# Reshaping a nanobody's CDR3 against a plasmid stabilization protein

The target is a plasmid stabilization system protein from the Bacteroidota/Chlorobiota group. Its site spans two helices and a neighbouring strand, with acidic side chains lying beside a hydrophobic patch.

Target sequence: MNFSIVWSEFAESQLDEIYDYYCGEVGKEFAAKFVKGIINEPNKLLTTPFIGQEEELLKGRKIQYRYLVYKNYKLIYSVDLDNGLIRIADVFDTRQNPPKIRRNK

Starting nanobody: ELQLVESGGGLVQAGGSLTVSCAASGFTISDYYMGWSRQAPGKERELVAYITSGGSTNYEDTVKGRFTISRDNAKNTLYLQMNSLKPEDTAMYYCARLRAKTVAPLYWGQGTQVTVSG

A model of the two together, with the target as the first chain:
Amino acid sequence: MNFSIVWSEFAESQLDEIYDYYCGEVGKEFAAKFVKGIINEPNKLLTTPFIGQEEELLKGRKIQYRYLVYKNYKLIYSVDLDNGLIRIADVFDTRQNPPKIRRNK
Amino acid sequence: ELQLVESGGGLVQAGGSLTVSCAASGFTISDYYMGWSRQAPGKERELVAYITSGGSTNYEDTVKGRFTISRDNAKNTLYLQMNSLKPEDTAMYYCARLRAKTVAPLYWGQGTQVTVSG
């Protein structure tokens, strides 16, 4: 099966924000390398699209969402089998999104 | 719907020249930063040239003066003219659509193999 990776506009904007964050915290060179790491992480999905863990907070939706982890970020994605696409929906900072995202309190 | 199809790769003698092409569909290339990345065996993919939406070009030091990136907006096609080729230029060459702020390649095609024999 030949898959292609597609990034939502929201996910692309999150990459910009992550870049800006690390430019301020560390520097431009580190930020570019860090974002490159995030962008490359989904490549493993091209051969093993279901390897990511199911995203518990999004269960019950028509679309099943899964995630990969890169450092402190979740890459939220879905598999569109009909179109052969891996759709990256979000890049999510687990340090900045505490329990209020959780379904159970 | 978004598609990038590279072509024009092949075997070439050291010192020779080759032009690779990338036909884009599903988007207008002049609206985006576009680039060429390459991946040699056992190495990471590296961006070697890019052209901004405004038409400005940038090159890695290892190819500067030898490679020329260009586009034909009417044909929605990106080009890489490679001159004075060296065996170390041997790689799979990928056309890429880049995120402007980061110059990060988000989309690329299947690639076209360029092999430079000494």

Numbering is sequential along each chain rather than by an antibody scheme. Nothing here is measured: the structures and binding effects are all computational predictions. Each variant is made from the best design so far, the parent sequence.

## 1. K101M + P105Y

Binder K101 lies against target D16, Y19 and D20, forming a salt bridge with D20, while binder P105 only grazes target I39. The predicted binding outlook is strongly negative. The variant has no reliable pose, so its contacts are unknown, but losing a positive charge beside these aspartates is a plausible cost.

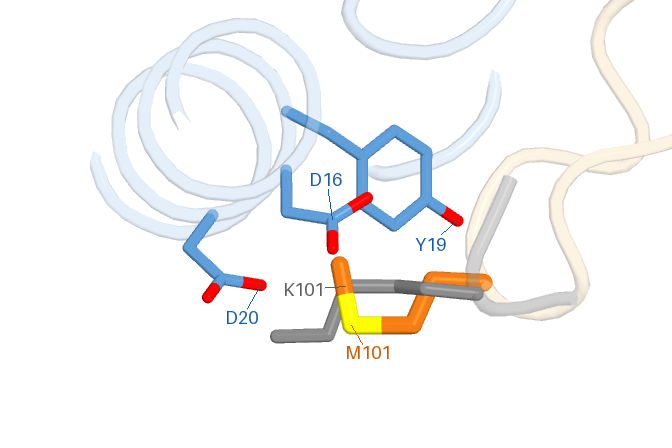
K101M laid onto the parent's pose, with the old side chain gray, the new one orange and target D16, Y19 and D20 blue. These views use one predicted model apiece and draw its polar contacts as dashes; the description keeps to bonds found in a majority of the models.

## 2. R99L + Y107W

Binder R99 pairs with target E9, E12 and D16; binder Y107 rests on target V6 and W7 and hydrogen-bonds to the W7 backbone. The modelled interaction loses strength against the parent sequence. With the binder's placement uncertain, neither the removed charge nor the larger ring can be singled out.

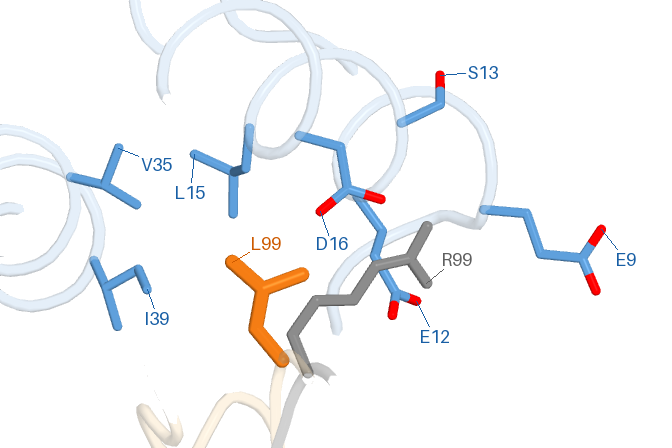
R99L beside target E9, E12, L15 and D16.

## 3. K101P + A104V

These swaps replace the lysine paired with target D20 and an alanine that brushes target I39. With both in place, the binder is predicted to fall far below the parent sequence. No dependable pose emerges. Proline removes the charge and restricts the backbone, and either could hurt this loop.

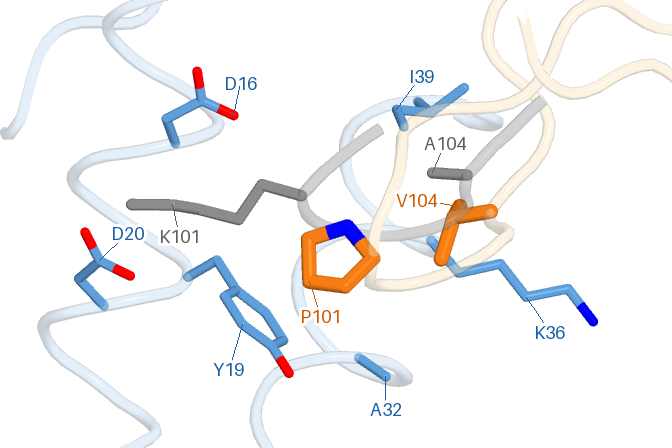
K101P + A104V near target D16, Y19, D20, K36 and I39.

## 4. L106V + Y107F

Binder L106 sits against target W7, E12 and I39, and its neighbour Y107 bonds to the target strand. The computed outlook is strongly negative, and the pose is unresolved. Valine may be too short to fill leucine's place, though the swaps are not tested separately.

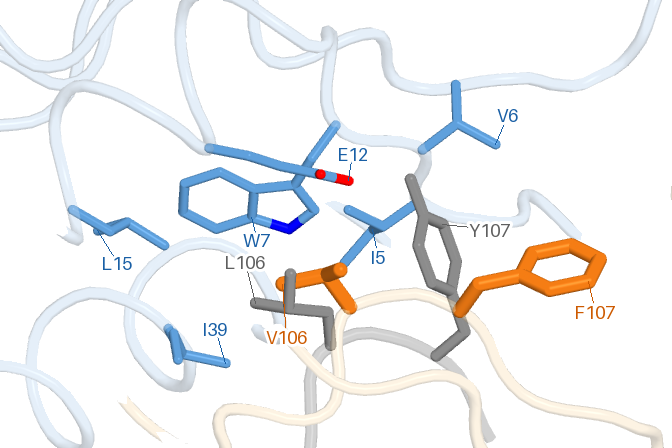
L106V + Y107F with target V6, W7, E12 and I39.

## 5. T102L + L106W

Binder T102 touches target Y19, and binder L106 lies between target W7 and I39. The predicted interaction is much weaker than that of the parent sequence. There is no trustworthy pose to inspect, but both swaps add bulk, so crowding is possible.

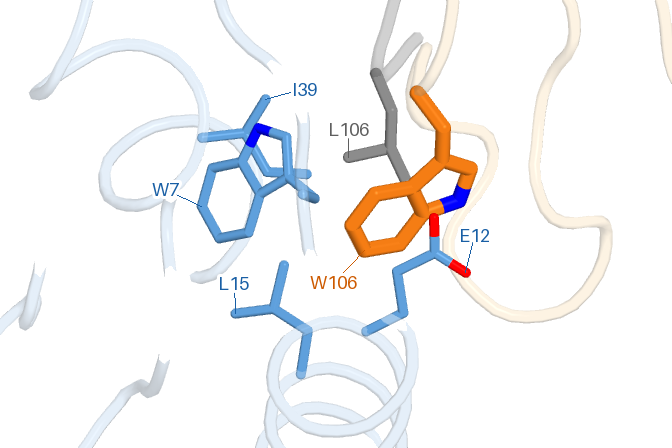
L106W among target W7, E12, L15 and I39.

## 6. R99Y

This swap replaces the arginine that forms salt bridges with target E9, E12 and D16. With R99Y in place, the binder is predicted to outperform the parent sequence, and the swap is carried forward.

The pose shifts. Y99 lies against target L15, V35 and I39 and hydrogen-bonds to the side chain and backbone of D16. Binder K101 trades some packing for a salt bridge to target D16, binder T102 reaches target A32 and V35, and framework E44 loses its bridge to target K36. Covering the hydrophobic patch between the helices with a ring appears to be worth more than arginine's charge pairing.

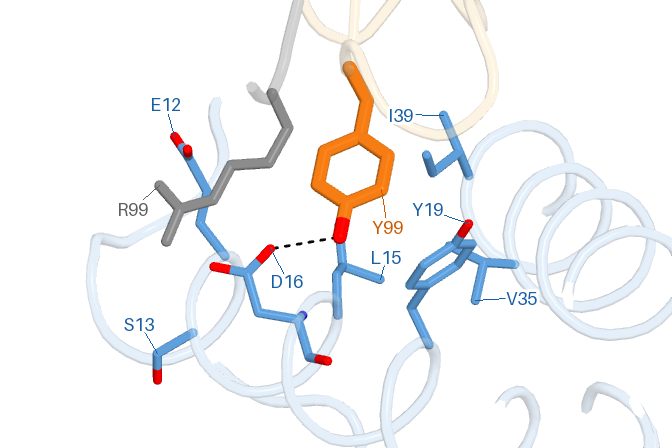
R99Y with target L15, D16, V35 and I39.

## 7. R97Q + Y107W

Binder R97 forms a salt bridge with target E12, and binder Y107 now hydrogen-bonds to E12 as well as to the target strand. The modelled outlook is strongly negative. Q97 hardly reaches E12, W107 keeps only target V6, and binder A104 leaves target K36. The lost salt bridge is a likely cost, although tryptophan may also fit poorly.

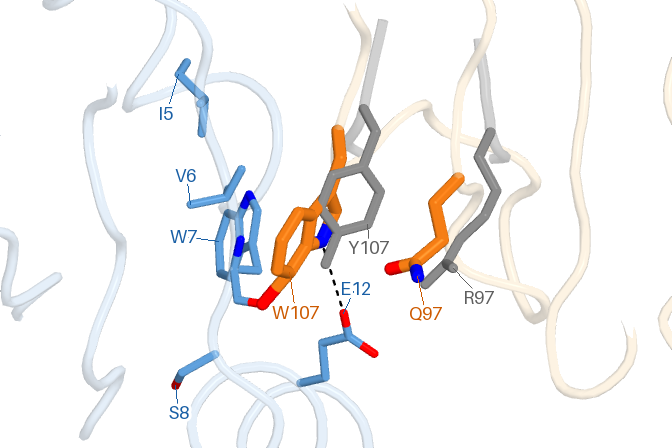
R97Q + Y107W near target V6, W7 and E12.

## 8. K101L + L106F

Binder K101 now bridges target D16 and D20 and leans on Y19, while binder L106 contacts target W7 and I39. The computed interaction loses much of its strength against the parent sequence. No convincing pose is found. Leucine cannot pair with the aspartates, and phenylalanine may be an awkward shape at 106.

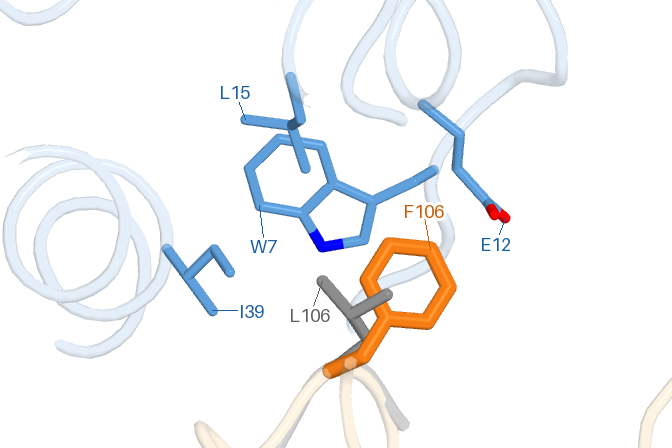
L106F laid onto the parent's pose, with target W7, E12, L15 and I39.

## 9. K101L + T102Y

The same lysine is replaced, this time with binder T102, which rests on target A32, V35 and K36. With these swaps, the binder is expected to underperform the parent sequence by a wide margin. Its placement is uncertain, leaving lost charge and an oversized ring at 102 as candidate causes.

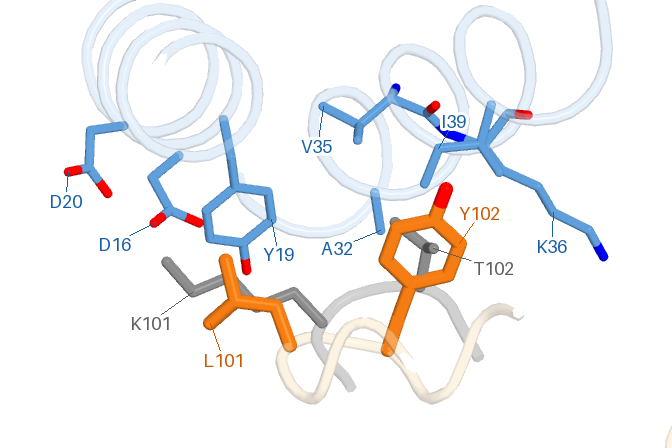
K101L + T102Y beside target D16, D20, A32, V35 and K36.

## 10. K101R + Y107F

Binder K101 pairs with target D16 and D20, and binder Y107 hydrogen-bonds to target E12 and the W7 backbone. The predicted outlook is positive, and both swaps enter the parent sequence.

R101 keeps the salt bridges and the target Y19 contact, and adds packing against D16. F107 gives up the hydrogen bonds and touches only target V6. Elsewhere, binder E1 meets target L85 and binder Y99 settles against D16. Arginine's broad charged group may suit the aspartates better, though neither swap is isolated.

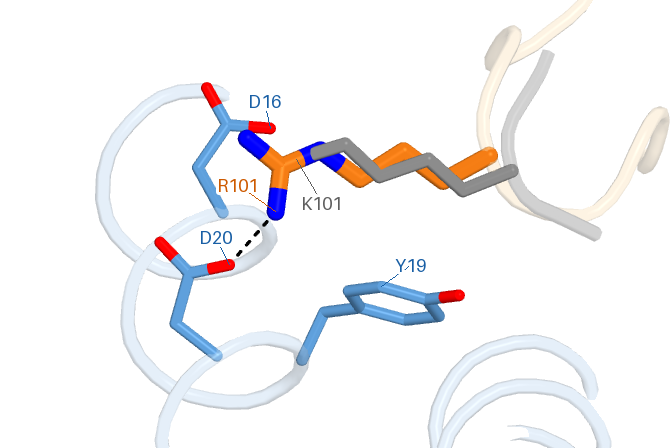
K101R with target D16, Y19 and D20.

## 11. Y99L + F107M

Binder Y99 covers target L15, D16, V35 and I39, with hydrogen bonds to L15 and D16; binder F107 touches target V6. The modelled interaction is far weaker than that of the parent sequence. L99 retains only L15, M107 finds no steady partner, and binder W108 loses target N43. Hydrophobicity alone seems insufficient at 99, where leucine lacks a ring's reach across the patch.

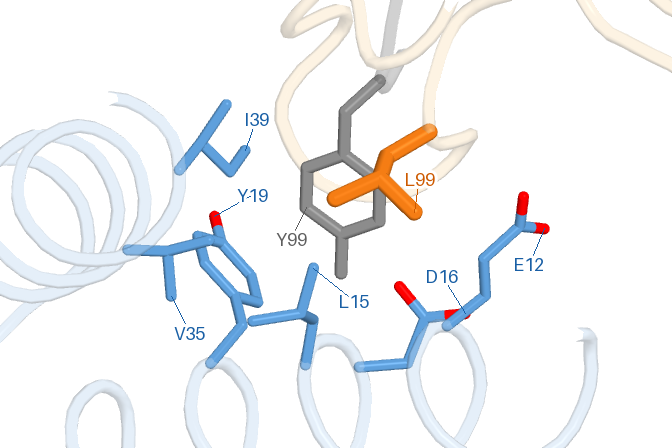
Y99L among target L15, D16, V35 and I39.

## 12. R97N + A104M

Binder R97 pairs with target E12, and binder A104 sits against target K36 and I39. With these swaps, the binder is predicted to do much worse than the parent sequence. N97 makes no lasting contact, whereas M104 keeps alanine's partners. That points toward the missing salt bridge, as in variant 7, without clearing methionine.

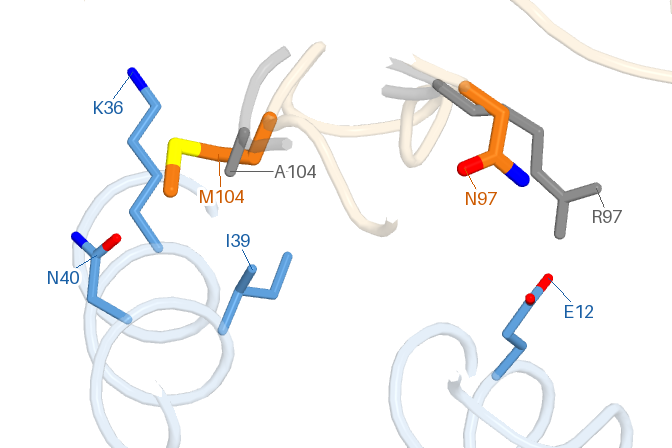
R97N + A104M near target E12, K36 and I39.

## 13. P105S + L106F

Binder P105 skims target I39, while binder L106 fits against target W7, E12 and I39. The computed outlook is strongly negative. S105 remains peripheral, and F106 keeps leucine's partners and adds target L15. However, binder E1 loses target L85 and R87, and binder F107 loses target V6. The larger ring may displace that edge of the interface, or losing proline may loosen the loop.

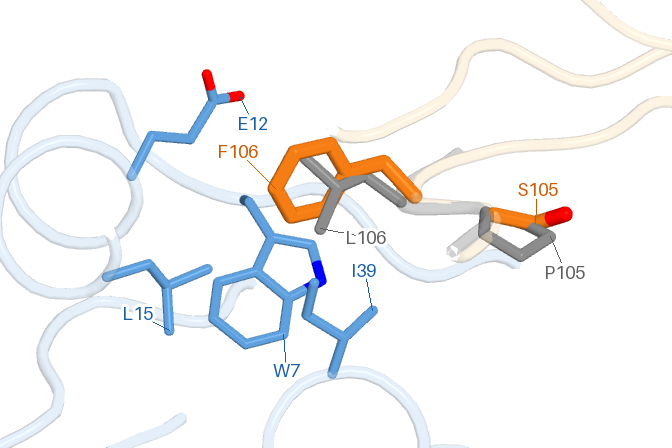
P105S + L106F with target W7, E12, L15 and I39.

## 14. Y99F + F107Q

Binder Y99 combines hydrophobic packing with hydrogen bonds to target L15 and D16, and binder F107 rests on target V6. The predicted interaction gains strength over the parent sequence, so both swaps are kept.

F99 still covers target L15, D16, V35 and I39, while Q107 only brushes target I5 and V6. Binder R101 and W108 lose some packing. The contacts do not explain the gain, but they suggest that the ring at 99 matters more than its hydroxyl.

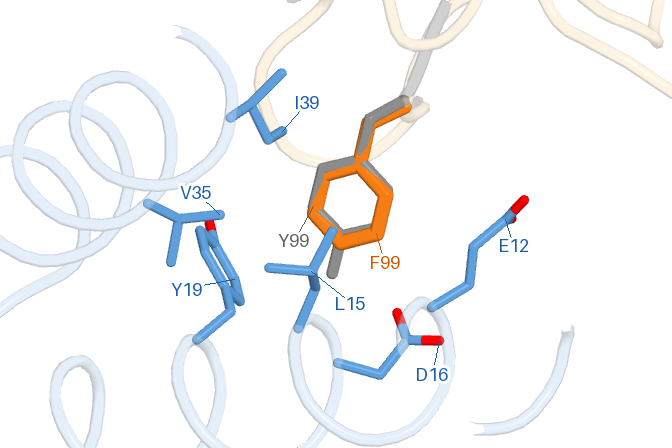
Y99F beside target L15, D16, V35 and I39.

## 15. R97N + T102Y

Binder R97 holds target E12, and binder T102 nestles among target Y19, A32, V35 and K36. With both replaced, the binder is expected to fall far short of the parent sequence. The pose is unreliable. Lost charge pairing and crowding at 102 could each contribute.

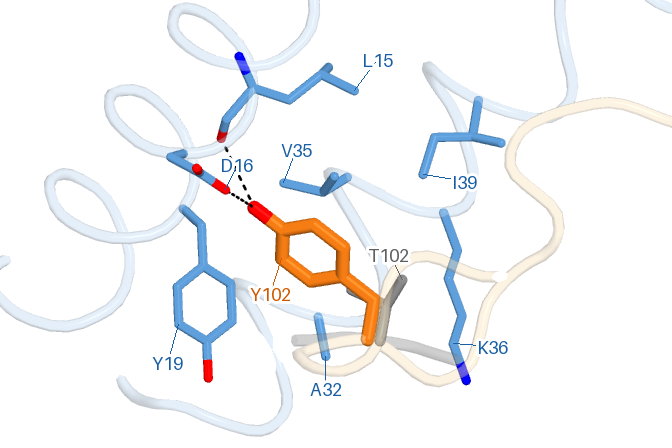
T102Y among target Y19, A32, V35 and K36.

## 16. F99R

The starting arginine returns in place of the ring covering target L15, D16, V35 and I39. The predicted outlook is strongly negative, with no well-defined pose. This single swap complements variant 6: despite the nearby acids, the position appears to favor an aromatic face over a positive charge.

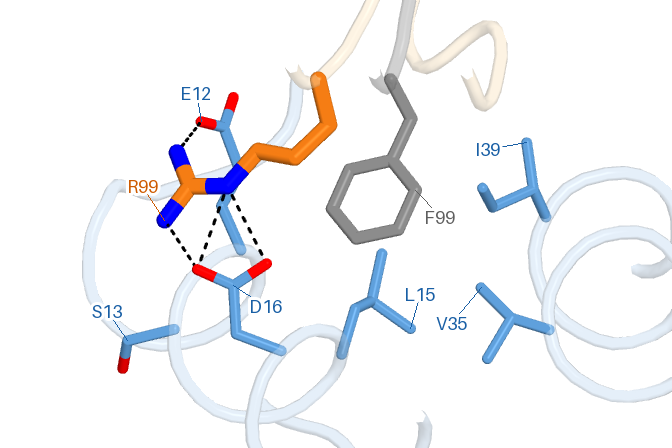
F99R with target E12, L15, D16, V35 and I39.

## 17. F99H + R101K

Binder F99 spans the hydrophobic patch, and binder R101 bridges target D16 and D20. The modelled interaction roughly keeps the strength of the parent sequence, which stays unchanged. H99 touches target I39 and hydrogen-bonds to D16, while K101 retains target Y19 and the D20 bridge. Histidine's polar bond may help offset its reduced packing.

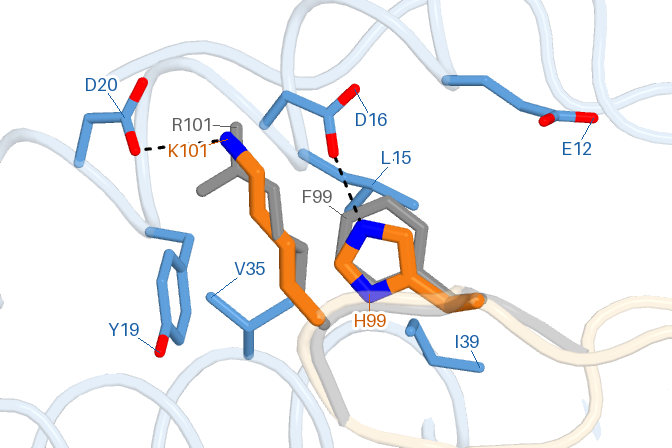
F99H + R101K near target D16, Y19, D20 and I39.

## 18. F99Y + R101Y

Tyrosines replace both the ring on the hydrophobic patch and the arginine paired with target D16 and D20. With them in place, the binder is predicted to underperform the parent sequence. Y99 recovers its earlier hydrogen bonds, but Y101 touches only target Y19. Since tyrosine serves well at 99 in earlier parents, the lost salt bridges are the likelier cause.

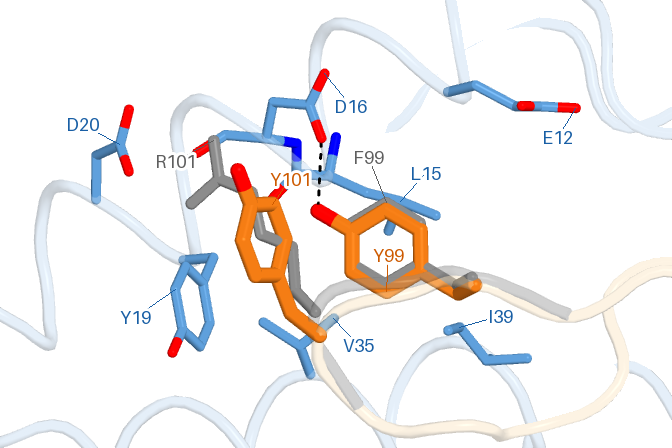
F99Y + R101Y with target L15, D16, Y19 and D20.

## 19. T102I + A104Y

Binder T102 contacts target Y19, A32, V35 and K36, and binder A104 contacts target K36 and I39. The computed outlook is positive, and both swaps are carried forward.

I102 keeps threonine's partners, presenting a nonpolar side chain to a largely hydrophobic surface. Y104 keeps alanine's and extends to target N40, adding packing and a hydrogen bond. Either change could account for the gain.

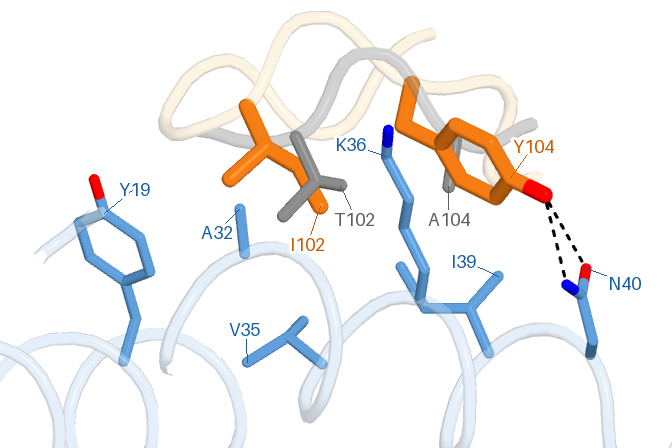
T102I + A104Y beside target Y19, A32, V35, K36, I39 and N40.

## The final design and what the target wants

Variant 19 is the best overall and is predicted to bind far better than the start, from which it differs by R99F + K101R + T102I + A104Y + Y107Q.

Final sequence: ELQLVESGGGLVQAGGSLTVSCAASGFTISDYYMGWSRQAPGKERELVAYITSGGSTNYEDTVKGRFTISRDNAKNTLYLQMNSLKPEDTAMYYCARLFARIVYPLQWGQGTQVTVSG

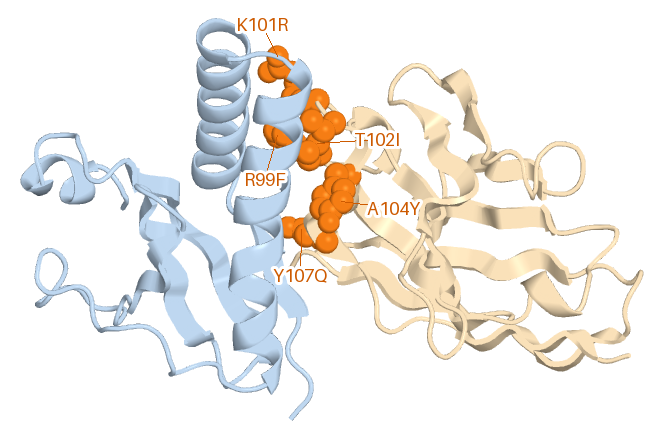
The final complex, with the target pale blue, the binder pale orange and side chains that differ from the start as orange spheres.

The predictions favor a CDR3 that covers the hydrophobic patch between the helices and pairs with the acids along its edge. The clearest preference, supported by single swaps, is an aromatic ring at binder 99 over target L15, V35 and I39. Positive charge is favored at binder 97, facing target E12, and at binder 101, where arginine or lysine can reach target D16 and D20.

Like those charge preferences, the rest come from paired swaps. On the binder, they favor a compact branched residue at 102, leucine at 106 against target W7 and I39, and a tyrosine at 104 reaching target N40. Position 107 needs neither a ring nor tyrosine's hydrogen bonds. Framework E1, L2 and Q110 complete the interface at target R87, V6 and S4, respectively.

The predictions argue against arginine or leucine at binder 99, neutral residues at 97 or 101, tyrosine at 102, and either shrinking or enlarging L106. Replacing P105 or placing tryptophan at 107 also appears only in variants predicted to be weaker.